Designing a minibinder for dephospho-CoA kinase

A phenylalanine on a helix of dephospho-CoA kinase marks the site considered here, its aromatic ring set on a surface rich in charged side chains. This target, from the Terrabacteria group, catalyzes the last step of coenzyme A synthesis.

Target sequence: MDSREREDRVTAFVIGLTGPIGAGKSTVAAILRELGAKVLDADAIVRDEQSRGTIGYSAIVQQFGTKVLGEDREIDRAKLAEEVFGDPLKLQRLERIMHPRVIARILQARAMLGDKDVLVIEAIKLLESDLRNACDAVWVVLTPRPAMIERLSARGMPKREAELRLANQLTDQQYRTAADVVIENDGDRDRTRERVGEAWAGLRRARA

Starting binder, 67 residues with three helices: MKPLSEMSVSELIKYAFHFLDMYGGLPSQKKALRKVYEEYLKRKSSFSEEEREKGEPNFDVVKEFLK

Co-folded model of the target and the binder:
């Protein structure tokens, strides 16, 4: 066995898991976790990389000052959000600090896993960010539009709001074009589990 | 990324709905969304009729969220 084959085998496979609101990404993520994948939430990574003692923390304080800190000298997410989210230029500066830190964290998690392990990064904005470049494959969870609207309505979102929010998402075709694997989540949990299981088995065969 | 004052109606809508999708319900996001909504209102009379027709239903959603 040559060294290139050994190097491929020591690298965990990274799935970027994404999809529109109401598609059921969390359902698919839960199934993947049950199948043995390590699942990380990209927003949770951002929070970890903003903790005191991190490069991200120091960079944020340098850029935005101590006004974004709470009494415990940790970054106060509400104060940081208030400072940057109403100002796209400040938000861009924060993203330029955070994107390299998130990428580094994913690579570190990958390096701690074995070649038979699978790392899943769950992210809403995966396709709109450089985060996808850290992934070996993109898996997209899709649900028929009427079912997405029904699901959003069941969570208290008025139908008109659901329609407008979905109209402002990437289109079904944009998601399908970007995906290496599409998981159809049509509302039947057993069928969704079967589809995830088939995609998982296919991934395992391709890596054997 | 451009400042809010330079964004088109479509860009303002996309920016507002991005935050609704990512962070909806958080008090800090409501404050940021209010800034985006106020920018739309500030420039509303300067937008074309086509732009207002697009902006009004989308920013009605933002307005209801901010209540």
């Amino acid at each position: 066995m040559d060294s290139r084959e050994r190097e491929d085998r020591v690298t965990a496979f990274v799935i970027g898991l994404t999809g529109p609101i109401g598609a059921g990404k969390s359902t698919v993520a839960a199934i993947l976790r049950e199948l043995g994948a390590k699942v990380l939430d990209a927003d949770a990574i951002v929070r970890d990389e903003q903790s005191r003692g991190t490069i991200g923390y120091s960079a944020i304080v340098q850029q935005f000052g101590t006004k974004v800190l709470g009494e415990d000298r940790e970054i106060d997410r509400a104060k940081l959000a208030e400072e940057v989210f109403g100002d796209p230029l400040k938000l861009q500066r924060l993203e330029r600090i955070m994107h390299p830190r998130v990428i580094a964290r994913i690579l570190q998690a990958r390096a701690m896993l074995g070649d038979k392990d699978v790392l899943v990064i769950e992210a809403i904005k995966l396709l709109e960010s450089d985060l996808r470049n850290a992934c070996d494959a993109v898996w997209v969870v899709l649900t028929p539009r009427p079912a997405m609207i029904e699901r959003l309505s069941a969570r208290g979102m008025p139908k008109r709001e659901a329609e407008l929010r979905l109209a402002n998402q990437l289109t079904d075709q944009q998601y399908r074009t970007a995906a290496d694997v599409v998981i159809e989540n049509d509302g039947d949990r057993d069928r969704t589990r079967e589809r995830v299981g088939e995609a998982w088995a296919g991934l395992r065969r391709a890596r054997a | 990324m451009k400042p809010l004052s330079e964004m088109s109606v479509s860009e303002l809508i996309k920016y507002a709905f991005h935050f609704l999708d990512m962070y909806g319900g958080l008090p800090s996001q409501k404050k940021a969304l209010r800034k985006v909504y106020e920018e739309y209102l500030k420039r509303k009379s300067s937008f074309s009729e086509e732009e207002r027709e697009k902006g009004e239903p989308n920013f009605d959603v933002v307005k209801e969220f901010l209540k």

Every structure and binding outcome below is computed, and none is measured. In the starting model, the binder reaches from a nonpolar patch around target F85, P88 and L91 to a more polar region around target K125, E161, R165, N168 and Q169. Each mutant is made from and compared with the template, meaning the best design so far, which at first is the starting binder.

1. Does L4W do anything to binding? Prediction: yes, it weakens it. Binder L4, in the opening loop, rests against target P88, whereas the tryptophan mutant cannot be placed with confidence. Leucine is a natural partner for proline's small nonpolar ring, and an indole may be too bulky here. The template keeps L4.

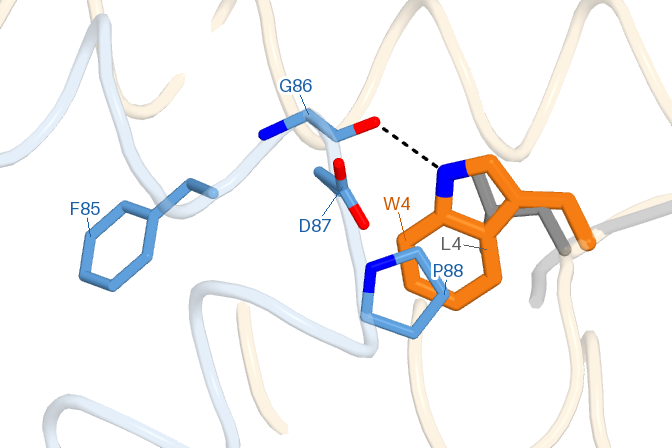
Binder edit L4W is shown with the old side chain in gray, the new one in orange, and target F85, G86, D87 and P88 in blue. Only one of the repeated predictions is pictured each time, with dashes for its possible hydrogen bonds; only those that persist from model to model count as bonds in the text.

2. Does the M1S mutant gain or lose affinity for the target? Prediction: it loses affinity. At the tip of the same loop, binder M1 lies against target P88 and Q92; with serine, the modelled arrangement is uncertain. A short polar side chain probably cannot cover the surface that flexible methionine reaches. M1 stays.

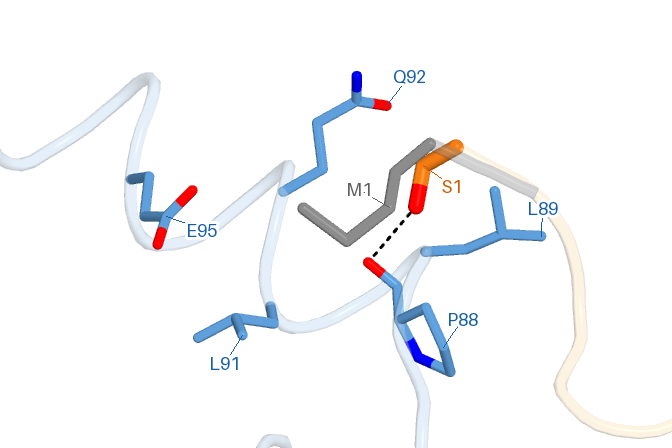
Binder edit M1S is shown near target P88, L89, L91, Q92 and E95.

3. How does F65H change affinity? Prediction: it probably raises it. Binder F65, in helix 3, has no lasting contact with the target, but histidine lies against target E161 and hydrogen-bonds to it. Binder P57 also gains contact with target L164. The likely advantage is that histidine keeps a flat ring while offering the carboxylate a hydrogen-bond donor, which phenylalanine lacks. F65H enters the template.

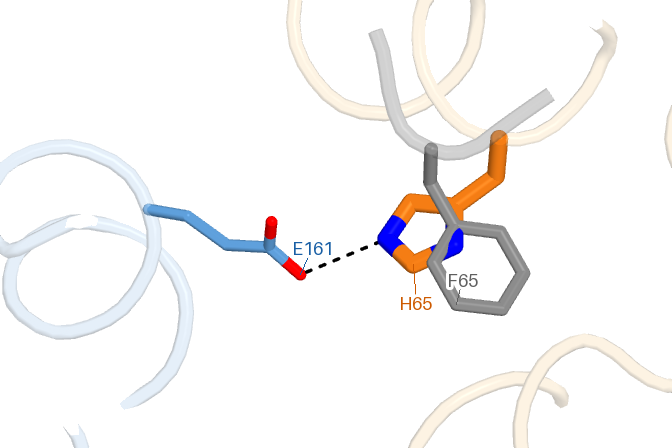
Binder edit F65H is shown beside target E161.

4. Do K14L and Y23F together make a weaker or a stronger binder? Prediction: a weaker one. Both sit in helix 1. Binder K14 only grazes target N168, and leucine makes fuller contact, while the ring at binder position 23 trades target F85 for A81. Binder L26 gains contact with target A78, but binder F17 loses target L164, the binder's L20 backbone loses its hydrogen bond to target R165, and binder D21 loses a salt bridge to target K125. These losses may outweigh the new packing, though neither edit can be blamed alone. Neither is kept.

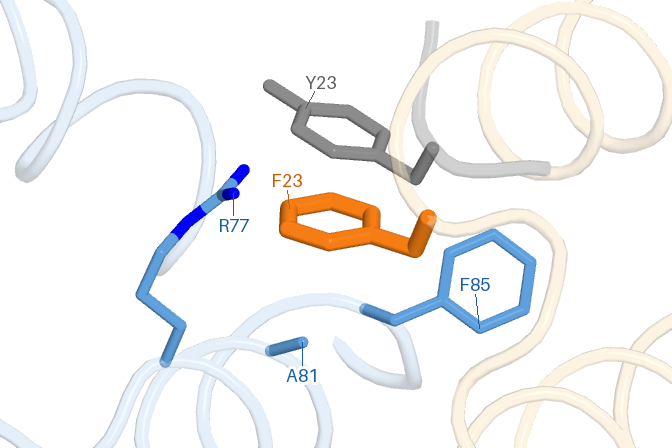
Binder edit Y23F is shown with target R77, A81 and F85.

5. How would binding shift if the binder took on D21G? Prediction: it would likely weaken greatly. In the template, D21 on helix 1 lies against target K125, forms salt bridges with K125 and R165, and hydrogen-bonds to target Q169. The glycine mutant has no reliable placement. Removing the carboxylate presumably leaves those positive groups without their partner, and glycine may also loosen the helix. D21 stays.

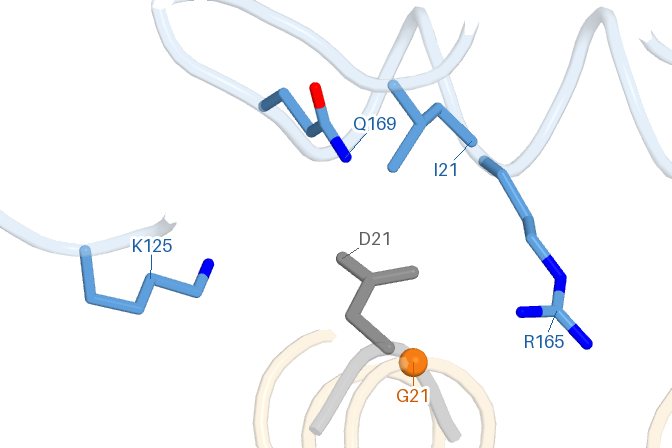
Binder edit D21G is shown among target I21, K125, R165 and Q169.

6. Suppose D21W and H65K go in together: what happens to binding? Prediction: it decreases sharply. The edits remove both the aspartate that pairs with target K125 and R165 and the histidine that bonds to target E161, and the resulting model is too uncertain to assign new contacts. Lysine could in principle pair with a glutamate, but any such benefit fails to rescue this combination. This mutant alone cannot divide the loss between its edits, and both are dropped.

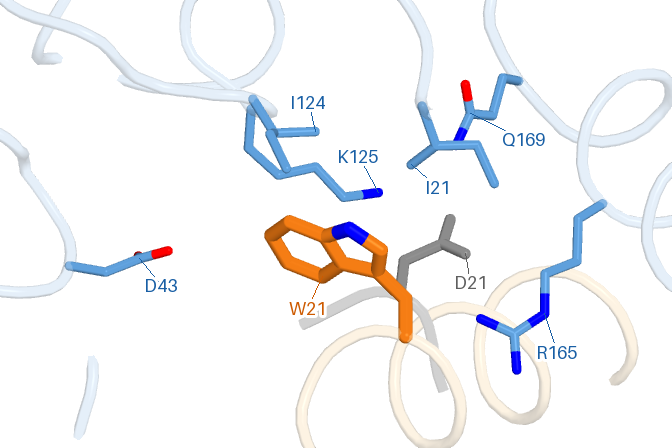
Binder edit D21W is shown with target I21, D43, I124, K125, R165 and Q169.

7. Does F19S affect binding at all? Prediction: yes, it weakens it. Binder F19, in helix 1, presses against target F85, which serine hardly reaches. Binder L26 picks up target R77, but binder F17 loses target L164, and the hydrogen bonds from binder L20 and D21 to target R165 and Q169, respectively, disappear. A small polar group seems a poor cover for the target's aromatic ring. The template is unchanged.

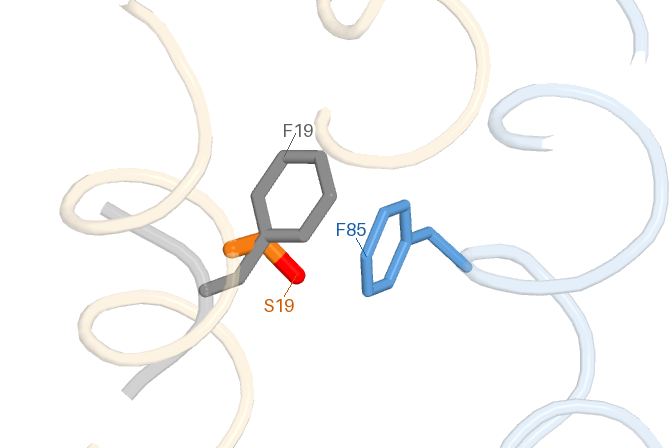
Binder edit F19S is shown beside target F85.

8. Is affinity gained or lost with E39A? Prediction: neither; it is about the same. Binder position 39, in helix 2, makes no persistent target contact as glutamate or alanine, which probably explains the tolerance. The binder's L20 backbone bond to target R165 and its Y23 contact with target F85 do drop out, so a lost contact need not mean a worse prediction. The edit is not carried forward.

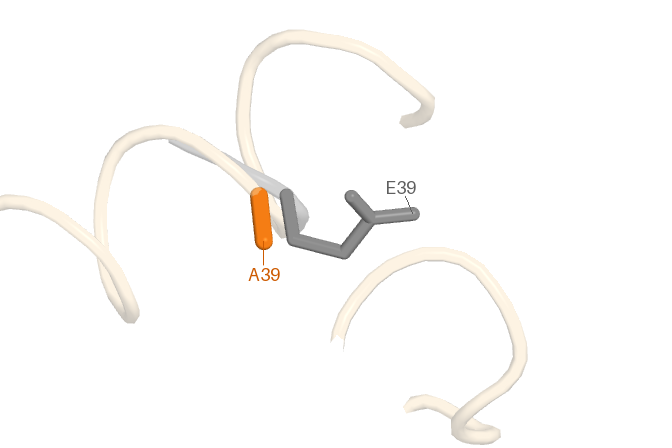
Binder edit E39A is shown with no target residue close enough to draw.

9. How does D21W on its own change affinity? Prediction: it probably lowers it a great deal. Where aspartate engages target K125, R165 and Q169, tryptophan yields no trustworthy arrangement. Binder H65 is intact this time, so D21W suffices for a large predicted loss. A bulky neutral ring apparently cannot stand in for a compact negative charge. The template retains D21.

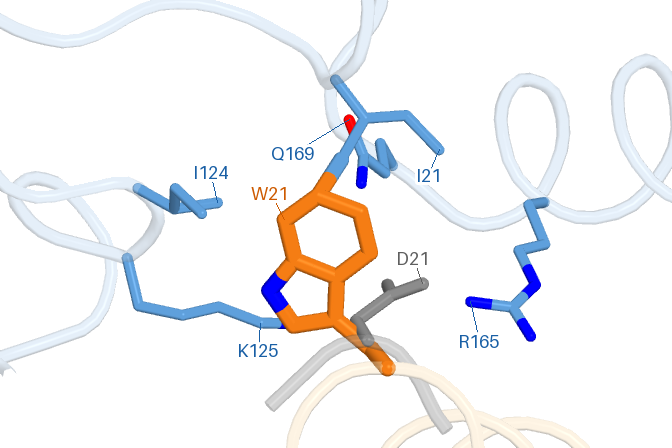
Binder edit D21W is shown among target I21, I124, K125, R165 and Q169.

10. Would L20I make this a stronger or a weaker binder? Prediction: weaker. Binder L20, in helix 1, hydrogen-bonds through its backbone to target R165, whereas isoleucine only brushes that residue. Neighbouring binder D21 loses its salt bridge to target K125 and its bond to Q169, and binder F17 loses target L164. Isoleucine branches closer to the backbone than leucine, which may nudge this stretch of helix out of alignment. L20 stays.

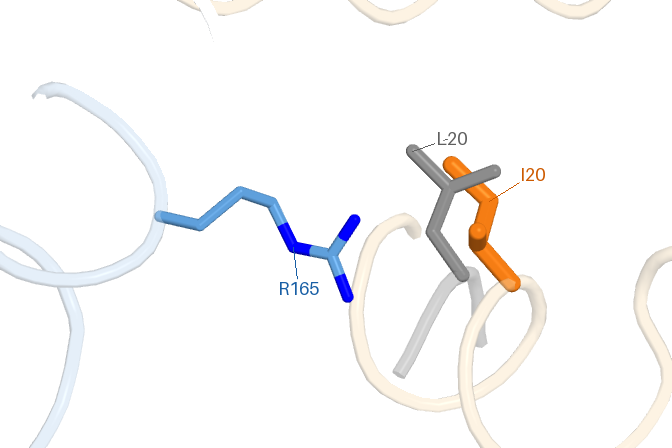
Binder edit L20I is shown next to target R165.

11. Which way would binding move with K14F? Prediction: it would likely weaken. Phenylalanine, like the lysine it replaces, only skims target N168, and the binder's L20 backbone bond to target R165 is lost. That bond also vanishes in the neutral E39A mutant, so the contacts do not explain this result well. The template keeps K14.

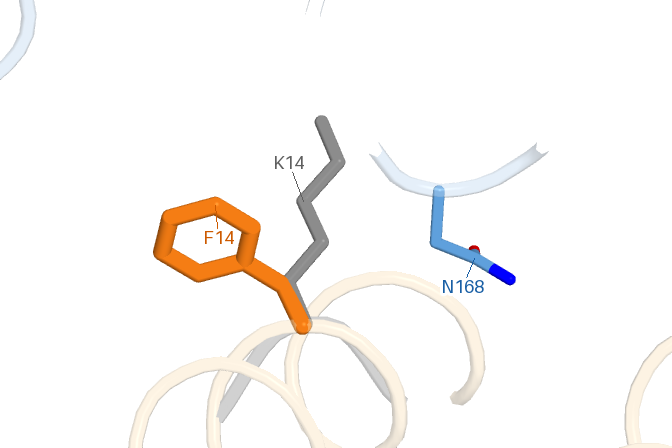
Binder edit K14F is shown near target N168.

12. If you introduce K14R and Y15E, what happens to binding? Prediction: it falls steeply. Binder K14 scarcely meets target N168, but its helix 1 neighbour Y15 sits against target P88 and L91 and hydrogen-bonds to the backbone of F85. The mutant cannot be positioned reliably. Replacing that ring with a charge beside a nonpolar patch seems more disruptive than exchanging lysine for arginine, but the edits are not tested separately. Both are discarded.

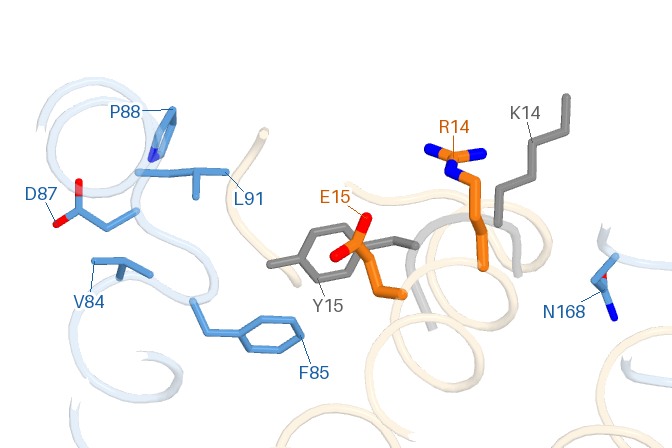
Binder edits Y15E and K14R are shown with target V84, F85, D87, P88, L91 and N168.

13. Does N58L make any difference to binding? Prediction: yes, it weakens it greatly. Binder N58, in helix 3, hydrogen-bonds to target N168, while leucine holds no stable contact. New hydrogen bonds from the binder's M1 backbone to target Q92 and from binder H18 to target E95 do not compensate. Leucine is close to asparagine in size but lacks its amide, suggesting that the polar pairing is what matters. N58 stays.

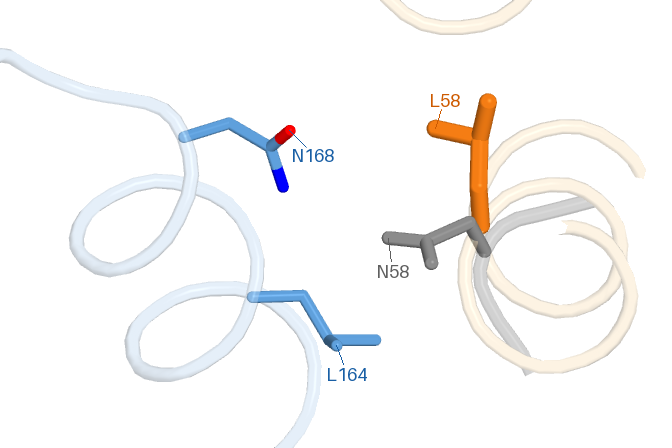
Binder edit N58L is shown with target L164 and N168.

14. Does the D21I mutant gain or lose affinity? Prediction: it loses a great deal. Isoleucine cannot reproduce aspartate's bonds to target K125, R165 and Q169, and no dependable bound arrangement emerges. Glycine, tryptophan and isoleucine differ widely in size yet all fare badly, pointing to the missing carboxylate as the likely common cause. The template is unchanged.

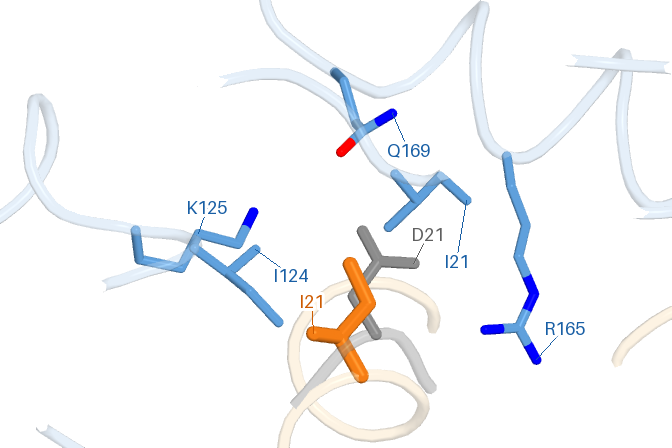
Binder edit D21I is shown among target I21, I124, K125, R165 and Q169.

15. How do F19L and L20W together change affinity? Prediction: they probably lower it. Binder L19 maintains contact with target F85, while W20 lies against target E161 and R165 in place of the old backbone bond to R165. Binder M1, H18 and Y23 gain interactions with target Q92, E95 and L91, respectively. However, binder H65 loses its hydrogen bond to target E161, and binder K35 and P57 part from target G86 and L164. Tryptophan may intrude on the histidine's partner, though this pair alone cannot establish that. The pair is not adopted.

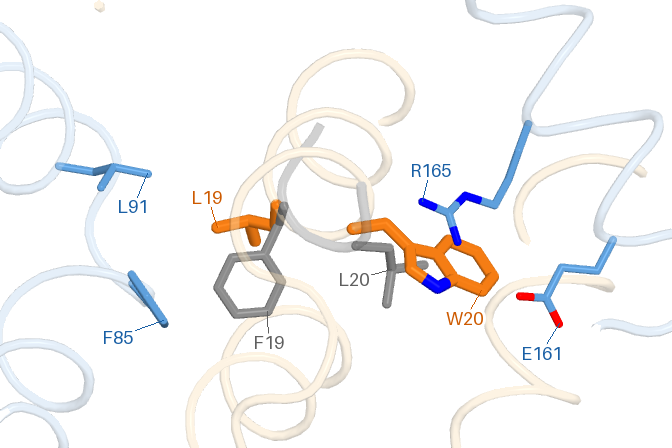
Binder edits L20W and F19L are shown with target F85, L91, E161 and R165.

16. Does V61Y leave the binder weaker or stronger? Prediction: weaker. Binder V61, in helix 3, rests on target E161. Tyrosine keeps that contact, adds a hydrogen bond to E161 and reaches target L164; binder F19 also meets target L91, and binder E64 forms a salt bridge with target R160. Yet binder H65 loses E161 entirely, and binder P57 loses L164. The larger ring may displace interactions worth more than those it brings. V61 stays.

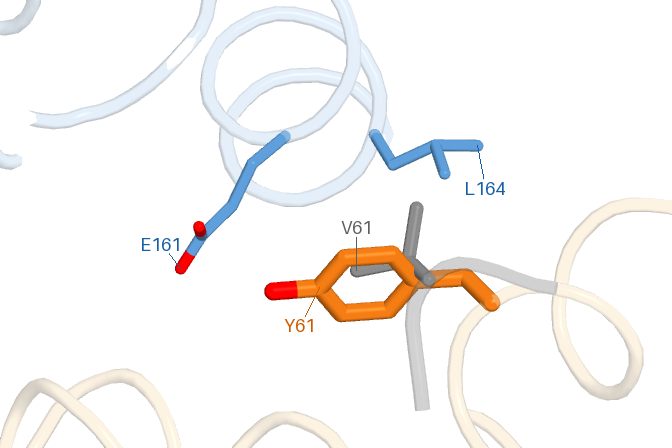
Binder edit V61Y is shown beside target E161 and L164.

17. How would binding shift with L26E and Q29L? Prediction: it would probably strengthen. Binder L26, in the loop after helix 1, has no regular partner, whereas glutamate forms a salt bridge with target R77. In helix 2, binder Q29 touches target A81, and leucine meets F85 instead. Binder D21 also gains contact with target I21. Both an acid facing arginine and a leucine facing an aromatic ring make chemical sense, but their contributions cannot be separated. Both edits join F65H in the template.

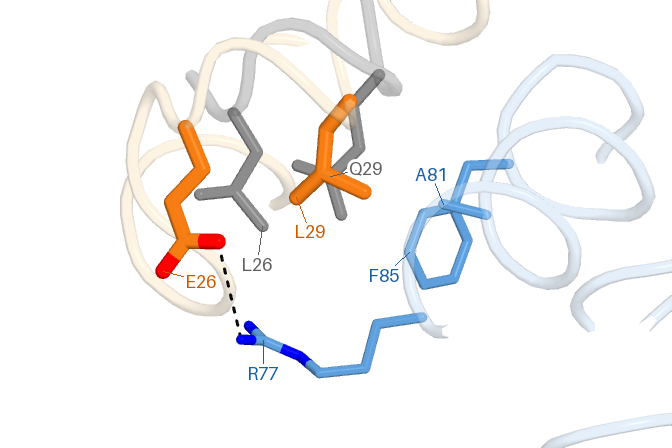
Binder edits Q29L and L26E are shown with target R77, A81 and F85.

18. Suppose F19L goes into this template alone: what happens to binding? Prediction: it increases. Leucine lies against target F85 just as phenylalanine does. Binder H18 and Y23 gain hydrogen bonds to target E95, and Y23 reaches target L91, although the binder's L20 backbone bond to target R165 and its D21 contact with target I21 are lost. A smaller side chain that remains nonpolar, unlike serine, may let its neighbours settle while still covering F85. This casts suspicion on L20W in mutant 15, though the templates differ. F19L is kept.

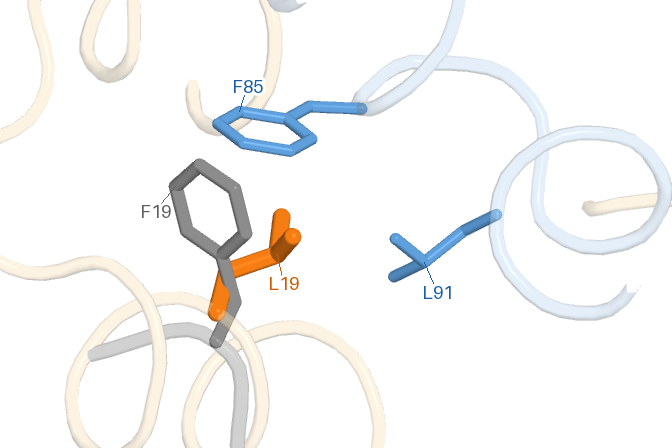
Binder edit F19L is shown with target F85 and L91.

The best design overall carries F19L, L26E, Q29L and F65H. It is predicted to bind far better than the starting binder, and its interface is modelled with confidence.

Final sequence: MKPLSEMSVSELIKYAFHLLDMYGGEPSLKKALRKVYEEYLKRKSSFSEEEREKGEPNFDVVKEHLK

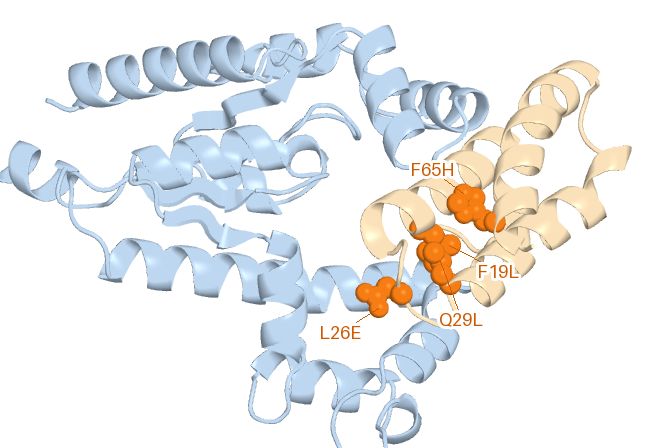
The whole final complex is shown with the target in pale blue, the binder in pale orange, and the side chains at edits F19L, L26E, Q29L and F65H as orange spheres.

What does this target want from a binder? In the polar region, the predictions most clearly favor aspartate at binder position 21, facing target K125, R165 and Q169, and asparagine at binder position 58, facing target N168. They also favor histidine at binder position 65 as a hydrogen-bond partner for target E161.

Around target F85 and P88, they favor nonpolar side chains of fitting size: methionine at binder position 1 and leucine at 4 and 19. Binder Y15 and L29 on this patch, and binder E26, which pairs with target R47 and R77 in the final model, also look suitable, though their support comes from paired edits.

The predictions argue against removing the binder's charge at 21 or its amide at 58, shrinking 1 or 19 to serine, and placing isoleucine at 20. They also disfavor the aromatic replacements tried at binder positions 4, 14 and 61, and probably 20. Added bulk can bring new contacts and still lower predicted affinity, so judge each edit by what its neighbours keep as well as by what it touches.